Mutating an antibody Fv against a mycobacterial monooxygenase

The target was an antibiotic biosynthesis monooxygenase from an unclassified Mycobacterium: MPVTVMLELRLKPDAVQAARELMHRTLQDTREFDGNLRTEVLVDDDDEAHWLIYELWDTVEHDEAYRAFRAGEGKVTELPPLLAAPPVKTRYTASDI

The starting Fv, with heavy (HC) and light (LC) chains each numbered sequentially, was: VH: QVQLVQSGAELKKPGSSVKVSCKASGYTSTLVWFNWVKQAPGQGLEWIGRIFLDDSRAHYNQDFKDKATLTVDKSTNTAYMELSSLRSEDTAVYYCARYENPEKEDWGQGTLVTVSS VL: DIQMTQSPSTLSASVGDRVTITCKASENTYGLLSWYQQKPGKAPKLLIYGASNLHTGVPSRFSGSGSGTDFTLTISSLQPDDFATYYCGQSVRVPATFGQGTKVEVK

Computed backbone of the complex, before any changes:
């Protein structure tokens, strides 16, 4: 069953361009990771330093495998210095509403 | 009712190209990957690449990036693989495999491509 | 690239035997490992996904286990239909890769 993940990033104002370059490379790996069906970066119209990364994953297990990868060998050590706050990850399941 | 049917066998000369098709019928989702796999005579399975039907995003095994080109036609639910500059070592059965989710993975019957001088 | 190494390469067995095939990945697969059966002249058939989940229609005599890098396919009581070549495979990261195969043949 597909799941949606929203990863909220709040960047330091002077780090926006560095974050764009970093995430361009990083999200290529994300899109190649097993079970990633779609990954899009949504930039807040009122705040260029506020991003939502929309991810569609084939199953919960694929999302969890990807997070384990990023917690270990796939860690993006360049990202934390660019952030003004810790990332916020929320997982959703589509509703029939 | 659901079917994944590949185009027929091909006999080719070195230096030519071939385009193999893989038509899916009886399916409704476009959030699917078409994978392509090579199996040379008497050998194991070698992944060539995959292409996403919905947006044509493709991923390649680096060993095949100058050999294979993957395309899809969303309107006919058909994936294509073109092999260029054919050589004798390209002689193999080529499979397509349609992956929608872990419970829905289907394989085509295979297409034999023979390259002989 | 994640290399997949199967053992043994060939296995001779009789109907009724318990058959075990192992697969070792050079890197963590996060449990996202598949097993395939292939008979001569036929396409591979998915047996097991996610290391241990039986694909629809696969007989319960097949089972998979393992995690991380070390995986096992077991056939609890070999049947005549089970003489075939078996492959493990991962698509966790590009390129997807397969083991070299294990041929299970009549003793």
């Amino acid at each position: 069953m597909p799941v949606t993940v929203m990863l909220e990033l709040r960047l330091k104002p002077d780090a926006v361009q560095a974050a764009r370059e970093l995430m361009h490379r990083t999200l290529q790996d994300t899109r190649e990771f097993d079970g990633n069906l779609r990954t899009e970066v949504l930039v807040d119209d009122d705040d260029e330093a506020h991003w939502l990364i929309y991810e569609l994953w084939d199953t919960v297990e694929h999302d969890e495998a990807y997070r384990a990868f990023r917690a270990g060998e796939g860690k993006v050590t360049e990202l934390p210095p660019l952030l003004a706050a810790p990332p916020v990850k929320t997982r959703y399941t589509a509703s029939d509403i | 009712q659901v079917q994944l049917v590949q185009s027929g066998a091909e006999l080719k000369k070195p230096g030519s190209s071939v385009k193999v098709s893989c038509k899916a019928s009886g399916y409704t989702s476009t959030l699917v990957w078409f994978n392509w796999v090579k199996q040379a005579p008497g050998q194991g399975l070698e992944w060539i690449g995959r292409i996403f039907l919905d947006d044509s995003r493709a991923h390649y095994n680096q060993d095949f990036k100058d050999k294979a080109t993957l395309t899809v036609d969303k309107s006919t639910n058909t994936a294509y693989m073109e092999l260029s500059s054919l050589r004798s070592e390209d002689t193999a059965v080529y499979y397509c495999a349609r992956y929608e989710n872990p419970e829905k993975e289907d394989w085509g019957q295979g297409t034999l491509v023979t390259v002989s001088s | 690239d994640i290399q997949m190494t199967q053992s043994p390469s060939t296995l001779s067995a009789s109907v009724g035997d318990r058959v075990t095939i192992t697969c070792k990945a050079s890197e963590n697969t996060y449990g996202l490992l598949s097993w395939y059966q292939q008979k001569p002249g036929k396409a591979p058939k998915l047996l097991i996904y996610g290391a241990s989940n039986l694909h629809t229609g696969v007989p319960s005599r097949f089972s998979g286990s393992g995690s991380g890098t070390d995986f096992t396919l077991t056939i609890s009581s070999l049947q005549p239909d089970d003489f075939a070549t078996y492959y493990c495979g991962q698509s966790v990261r590009v390129p997807a890769t397969f083991g070299q195969g294990t041929k299970v043949e009549v003793k």

All structures and binding changes described here were computed predictions, not laboratory measurements.

The first candidate, HC R57->M with LC R93->S, ranked far worse than the start, which remained the working design. HC R57 had donated a hydrogen bond to the backbone of target L37, and LC R93 had lain against target F33 and F69. Methionine cannot make that bond, and serine is probably too short to reach those rings. The new complex was not reliably modelled, so either loss could have been responsible.

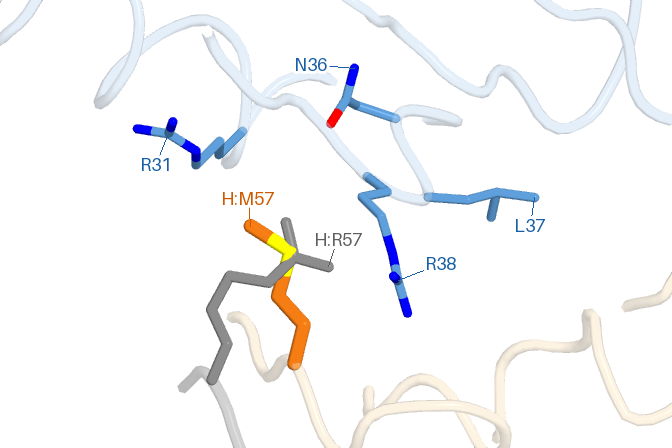
HC R57->M is shown near target L37 and R38, with the old side chain gray, the new one orange and target residues blue. Only one of the repeated predictions is pictured each time, with dashes for its possible hydrogen bonds; only those that persist from model to model count as bonds in the text.

With HC F52->L and LC Y30->F, computed binding went down. HC F52 had rested on target L37, which the smaller leucine only grazed. LC F30 still covered target A65, A68 and F69 but, lacking a hydroxyl, lost the hydrogen bond to target E73. Both conservative mutations thus gave something up.

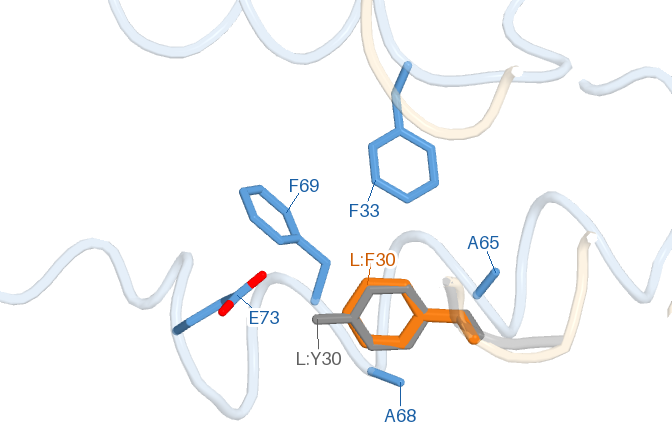
LC Y30->F is shown with target A65, A68, F69 and E73.

A candidate carrying HC F52->Y and HC R57->N was predicted to bind far more weakly. Both original residues had engaged target L37, one through its ring and the other by a hydrogen bond. No dependable structure emerged, but asparagine may have fallen short of the target backbone, or the added hydroxyl may have fitted poorly.

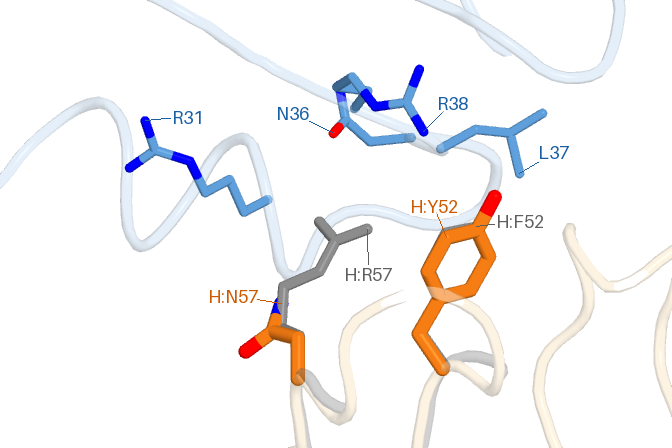
HC R57->N and HC F52->Y are overlaid on the working design's pose near target N36, L37 and R38.

HC H59->G and HC P102->L were together predicted to destabilize the complex severely. The histidine had touched target E32 and the proline target T59, and their replacements could not be placed with certainty. Glycine removes a side chain, and both mutations free the backbone, so lost contact and looser loops were plausible causes.

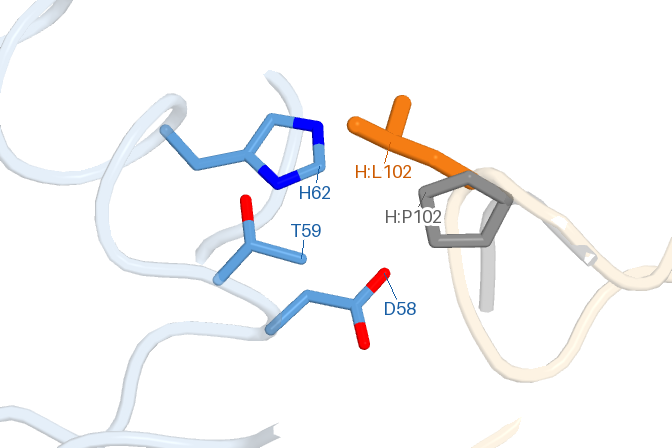
HC P102->L is shown beside target D58, T59 and H62.

Next came HC R50->Y with HC P102->K, and computed binding fell sharply. HC R50 had hydrogen-bonded to the backbone of target E32, an interaction that tyrosine, with its different shape, might not reproduce. Lysine put a long, charged chain where compact proline had met target T59. The model was too uncertain to confirm either explanation.

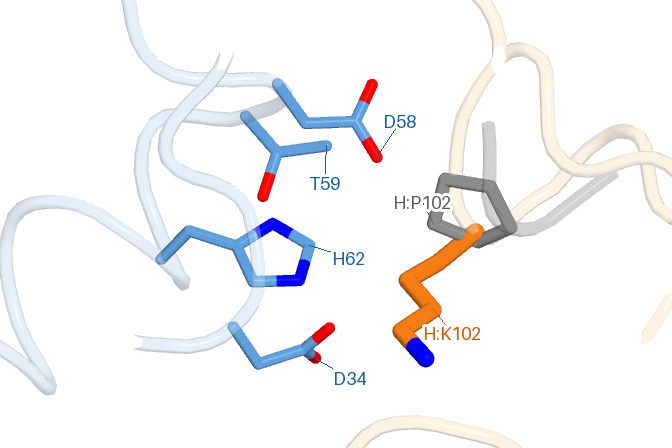
HC P102->K is shown with target D34, D58, T59 and H62.

The pair LC V92->A and LC V94->R was predicted to be strongly deleterious. LC V92 had leaned on target F33 and shared a backbone hydrogen bond with target D34, while LC V94 had touched target E32. Alanine offers the aromatic ring less surface. Arginine beside a glutamate might suggest a salt bridge, but no trustworthy binding arrangement appeared to support one.

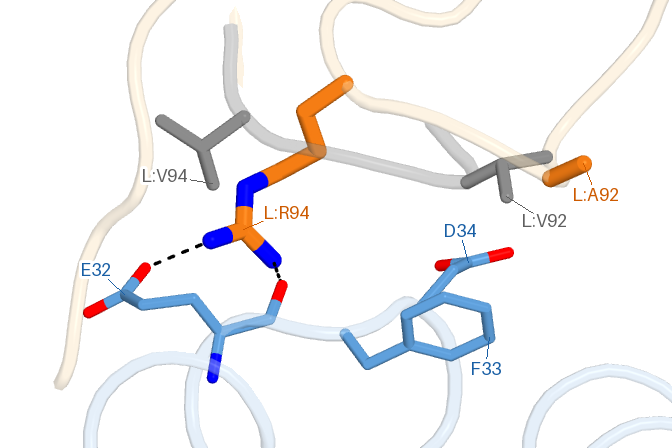
LC V94->R and LC V92->A are shown with target E32, F33 and D34.

Combining HC D54->L with LC V94->L gave a candidate that ranked worse. Leucine could not preserve the salt bridge from HC D54 to target R38, a likely cost. The new contacts were uncertain, however, and the larger LC side chain beside target E32 may also have contributed.

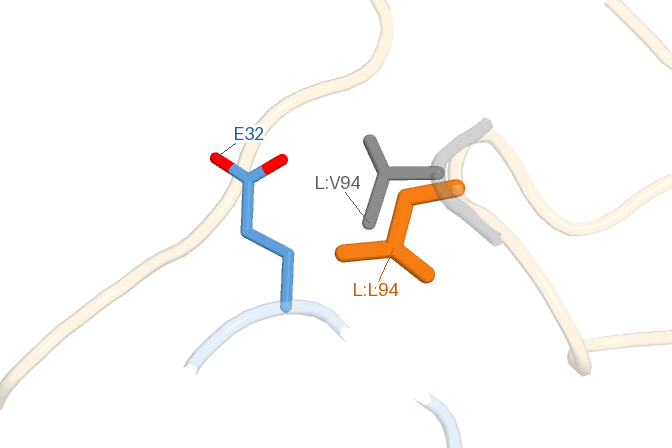
LC V94->L is shown next to target E32.

HC L31->Y with LC V94->I was predicted to be about neutral. Tyrosine settled against target L56, which the leucine had only brushed, and isoleucine kept valine's contact with target E32, perhaps because both are beta-branched. The extra contact brought no clear net gain, so the starting Fv was still the working design.

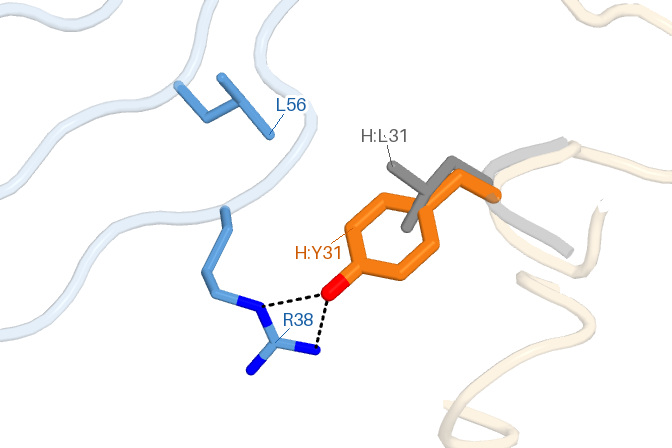
HC L31->Y is shown with target R38 and L56.

LC H55->F with LC S91->P was predicted to bind more tightly, and this candidate became the working design. LC S91 had hydrogen-bonded to target D34, whereas proline simply sat against that residue. Neither side chain at LC 55 made lasting contact with the target. The contacts alone did not explain the gain. Proline may have stiffened its loop usefully, but neither mutation was tested separately.

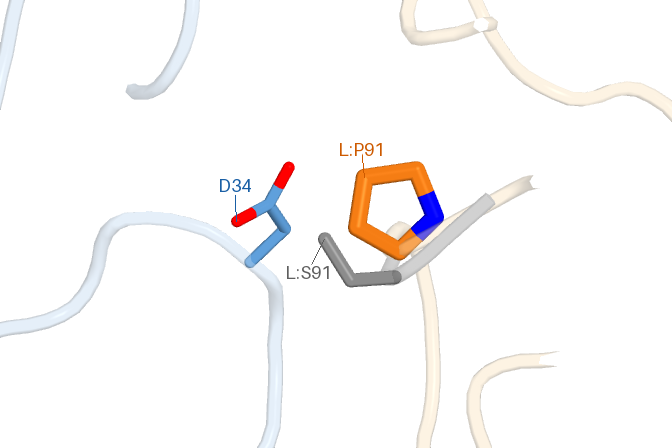
LC S91->P is shown beside target D34.

On that background, LC Y30->F and LC R93->H sent computed binding far down. LC Y30 had covered target A65, A68 and F69, and LC R93 had met target F33 and F69, so both mutations bordered the same nonpolar patch. The hydrogen bond to target E73 was not evident in this working design, making the missing hydroxyl a doubtful explanation. Histidine's shorter reach may have mattered, though the new geometry was unresolved.

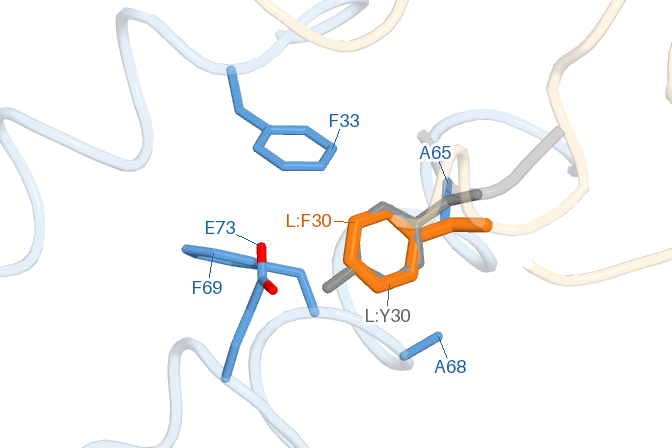
LC Y30->F is shown among target F33, A65, A68, F69 and E73.

The candidate with HC E100->D and LC Y30->W ranked far worse. HC E100 had made only glancing contact with target D58, while LC Y30 had lain along the target helix bearing A65, A68 and F69. Tryptophan may have been too bulky there, but no credible model of the complex was available to check this.

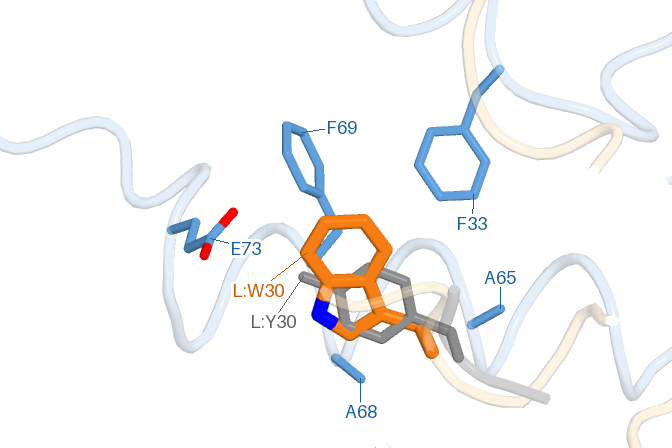
LC Y30->W is shown against target A65, A68 and F69.

For LC E27->Q with LC L32->Y, the prediction was much weaker binding. Glutamine should have relieved the repulsion between LC E27 and target E73. LC L32, however, had nestled among target D34, H62 and A65, where tyrosine might not fit. With the new interface undefined, any benefit from removing the charge remained unknown.

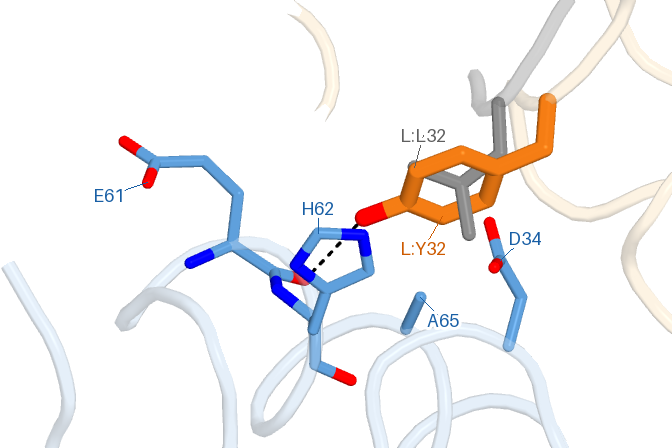
LC L32->Y is shown with target D34, E61, H62 and A65.

HC P102->F and LC Y30->R were predicted to destabilize the complex greatly. In the working design, the proline touched both target T59 and H62, and a phenyl ring may have crowded them. Arginine also seemed a poor match for the nonpolar target A65, A68 and F69 beneath the tyrosine. Both readings were inferences, since the candidate had no well-determined position on the target.

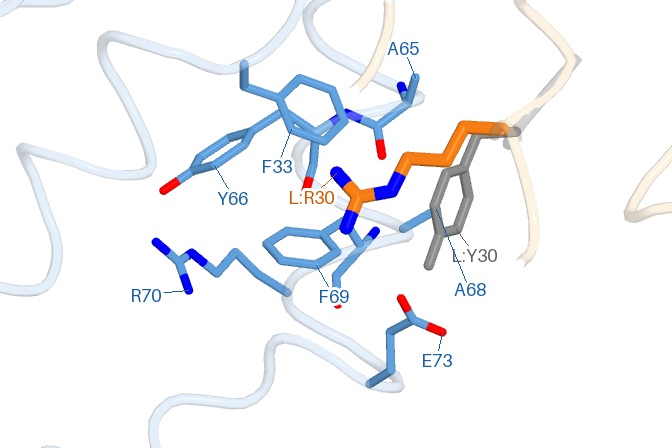
LC Y30->R is overlaid on the working design's pose near target A65, A68, F69 and E73.

When LC E27->D was paired with LC Y30->N, computed binding dropped steeply. Aspartate retained the negative charge that had sat near target E73, while small, polar asparagine removed the ring that had covered the target helix. Losing that ring was a reasonable suspect, although the resulting contacts could not be established.

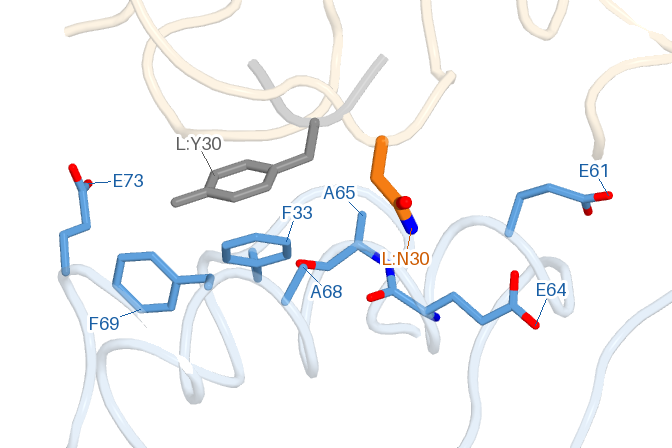
LC Y30->N is shown with target A65, A68, F69 and E73.

With HC Y99->R and HC E105->Y, computed binding went up greatly, and both mutations joined the working design. HC Y99 had offered a hydrogen bond to target D58. Arginine instead formed salt bridges with target D34 and D58 and hydrogen-bonded to target H62, its broad, positive guanidinium group suiting this acidic site. HC 105 had no consistent target contact before or after. Arginine was therefore the more visible change, but its contribution was not isolated.

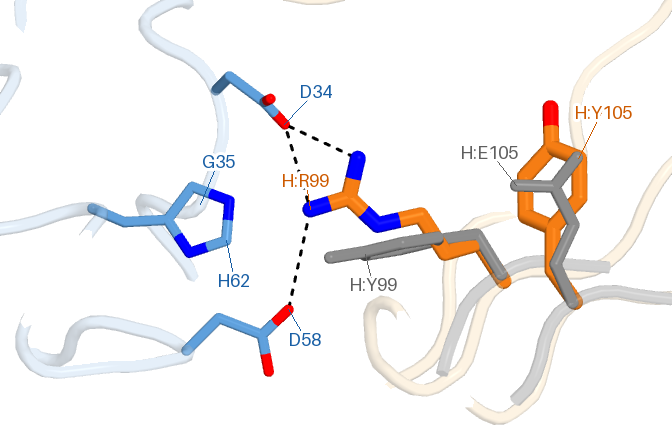
HC Y99->R and HC E105->Y are shown with target D34, G35, D58 and H62.

The best design overall ranked far better than the start and carried HC Y99->R, HC E105->Y, LC H55->F and LC S91->P: VH: QVQLVQSGAELKKPGSSVKVSCKASGYTSTLVWFNWVKQAPGQGLEWIGRIFLDDSRAHYNQDFKDKATLTVDKSTNTAYMELSSLRSEDTAVYYCARRENPEKYDWGQGTLVTVSS VL: DIQMTQSPSTLSASVGDRVTITCKASENTYGLLSWYQQKPGKAPKLLIYGASNLFTGVPSRFSGSGSGTDFTLTISSLQPDDFATYYCGQPVRVPATFGQGTKVEVK

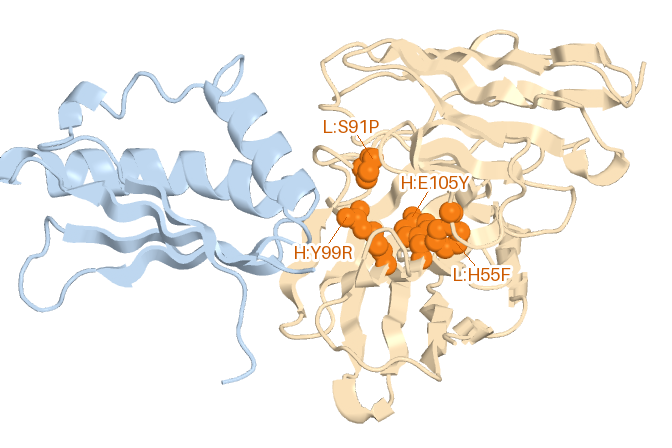
The final complex is shown with the target pale blue, the binder pale orange and the mutated side chains as orange spheres.

In this confidently modelled interface, the predictions favored a positive side chain at HC 99 between target D34 and D58, and proline at LC 91 against target D34, though each arrived with a second mutation that made no steady target contact. They favored keeping tyrosine at LC 30 over target A65, A68 and F69, leucine at LC 32, and LC V92 and R93 against the target's phenylalanines. LC 94 appeared to accept valine or isoleucine.

On the HC, the preferred design kept R50 and R57 as hydrogen-bond donors to the target backbone, F52 on target L37, H59 on target E32, and compact P102 by target T59 and H62, while acidic D54 and D55 paired with target R38. Because all mutations came in pairs, the warnings were tentative: the predictions argued against shortening the contacting arginines, removing the charge facing target R38, replacing LC Y30, or adding bulk at LC 32 or HC 102.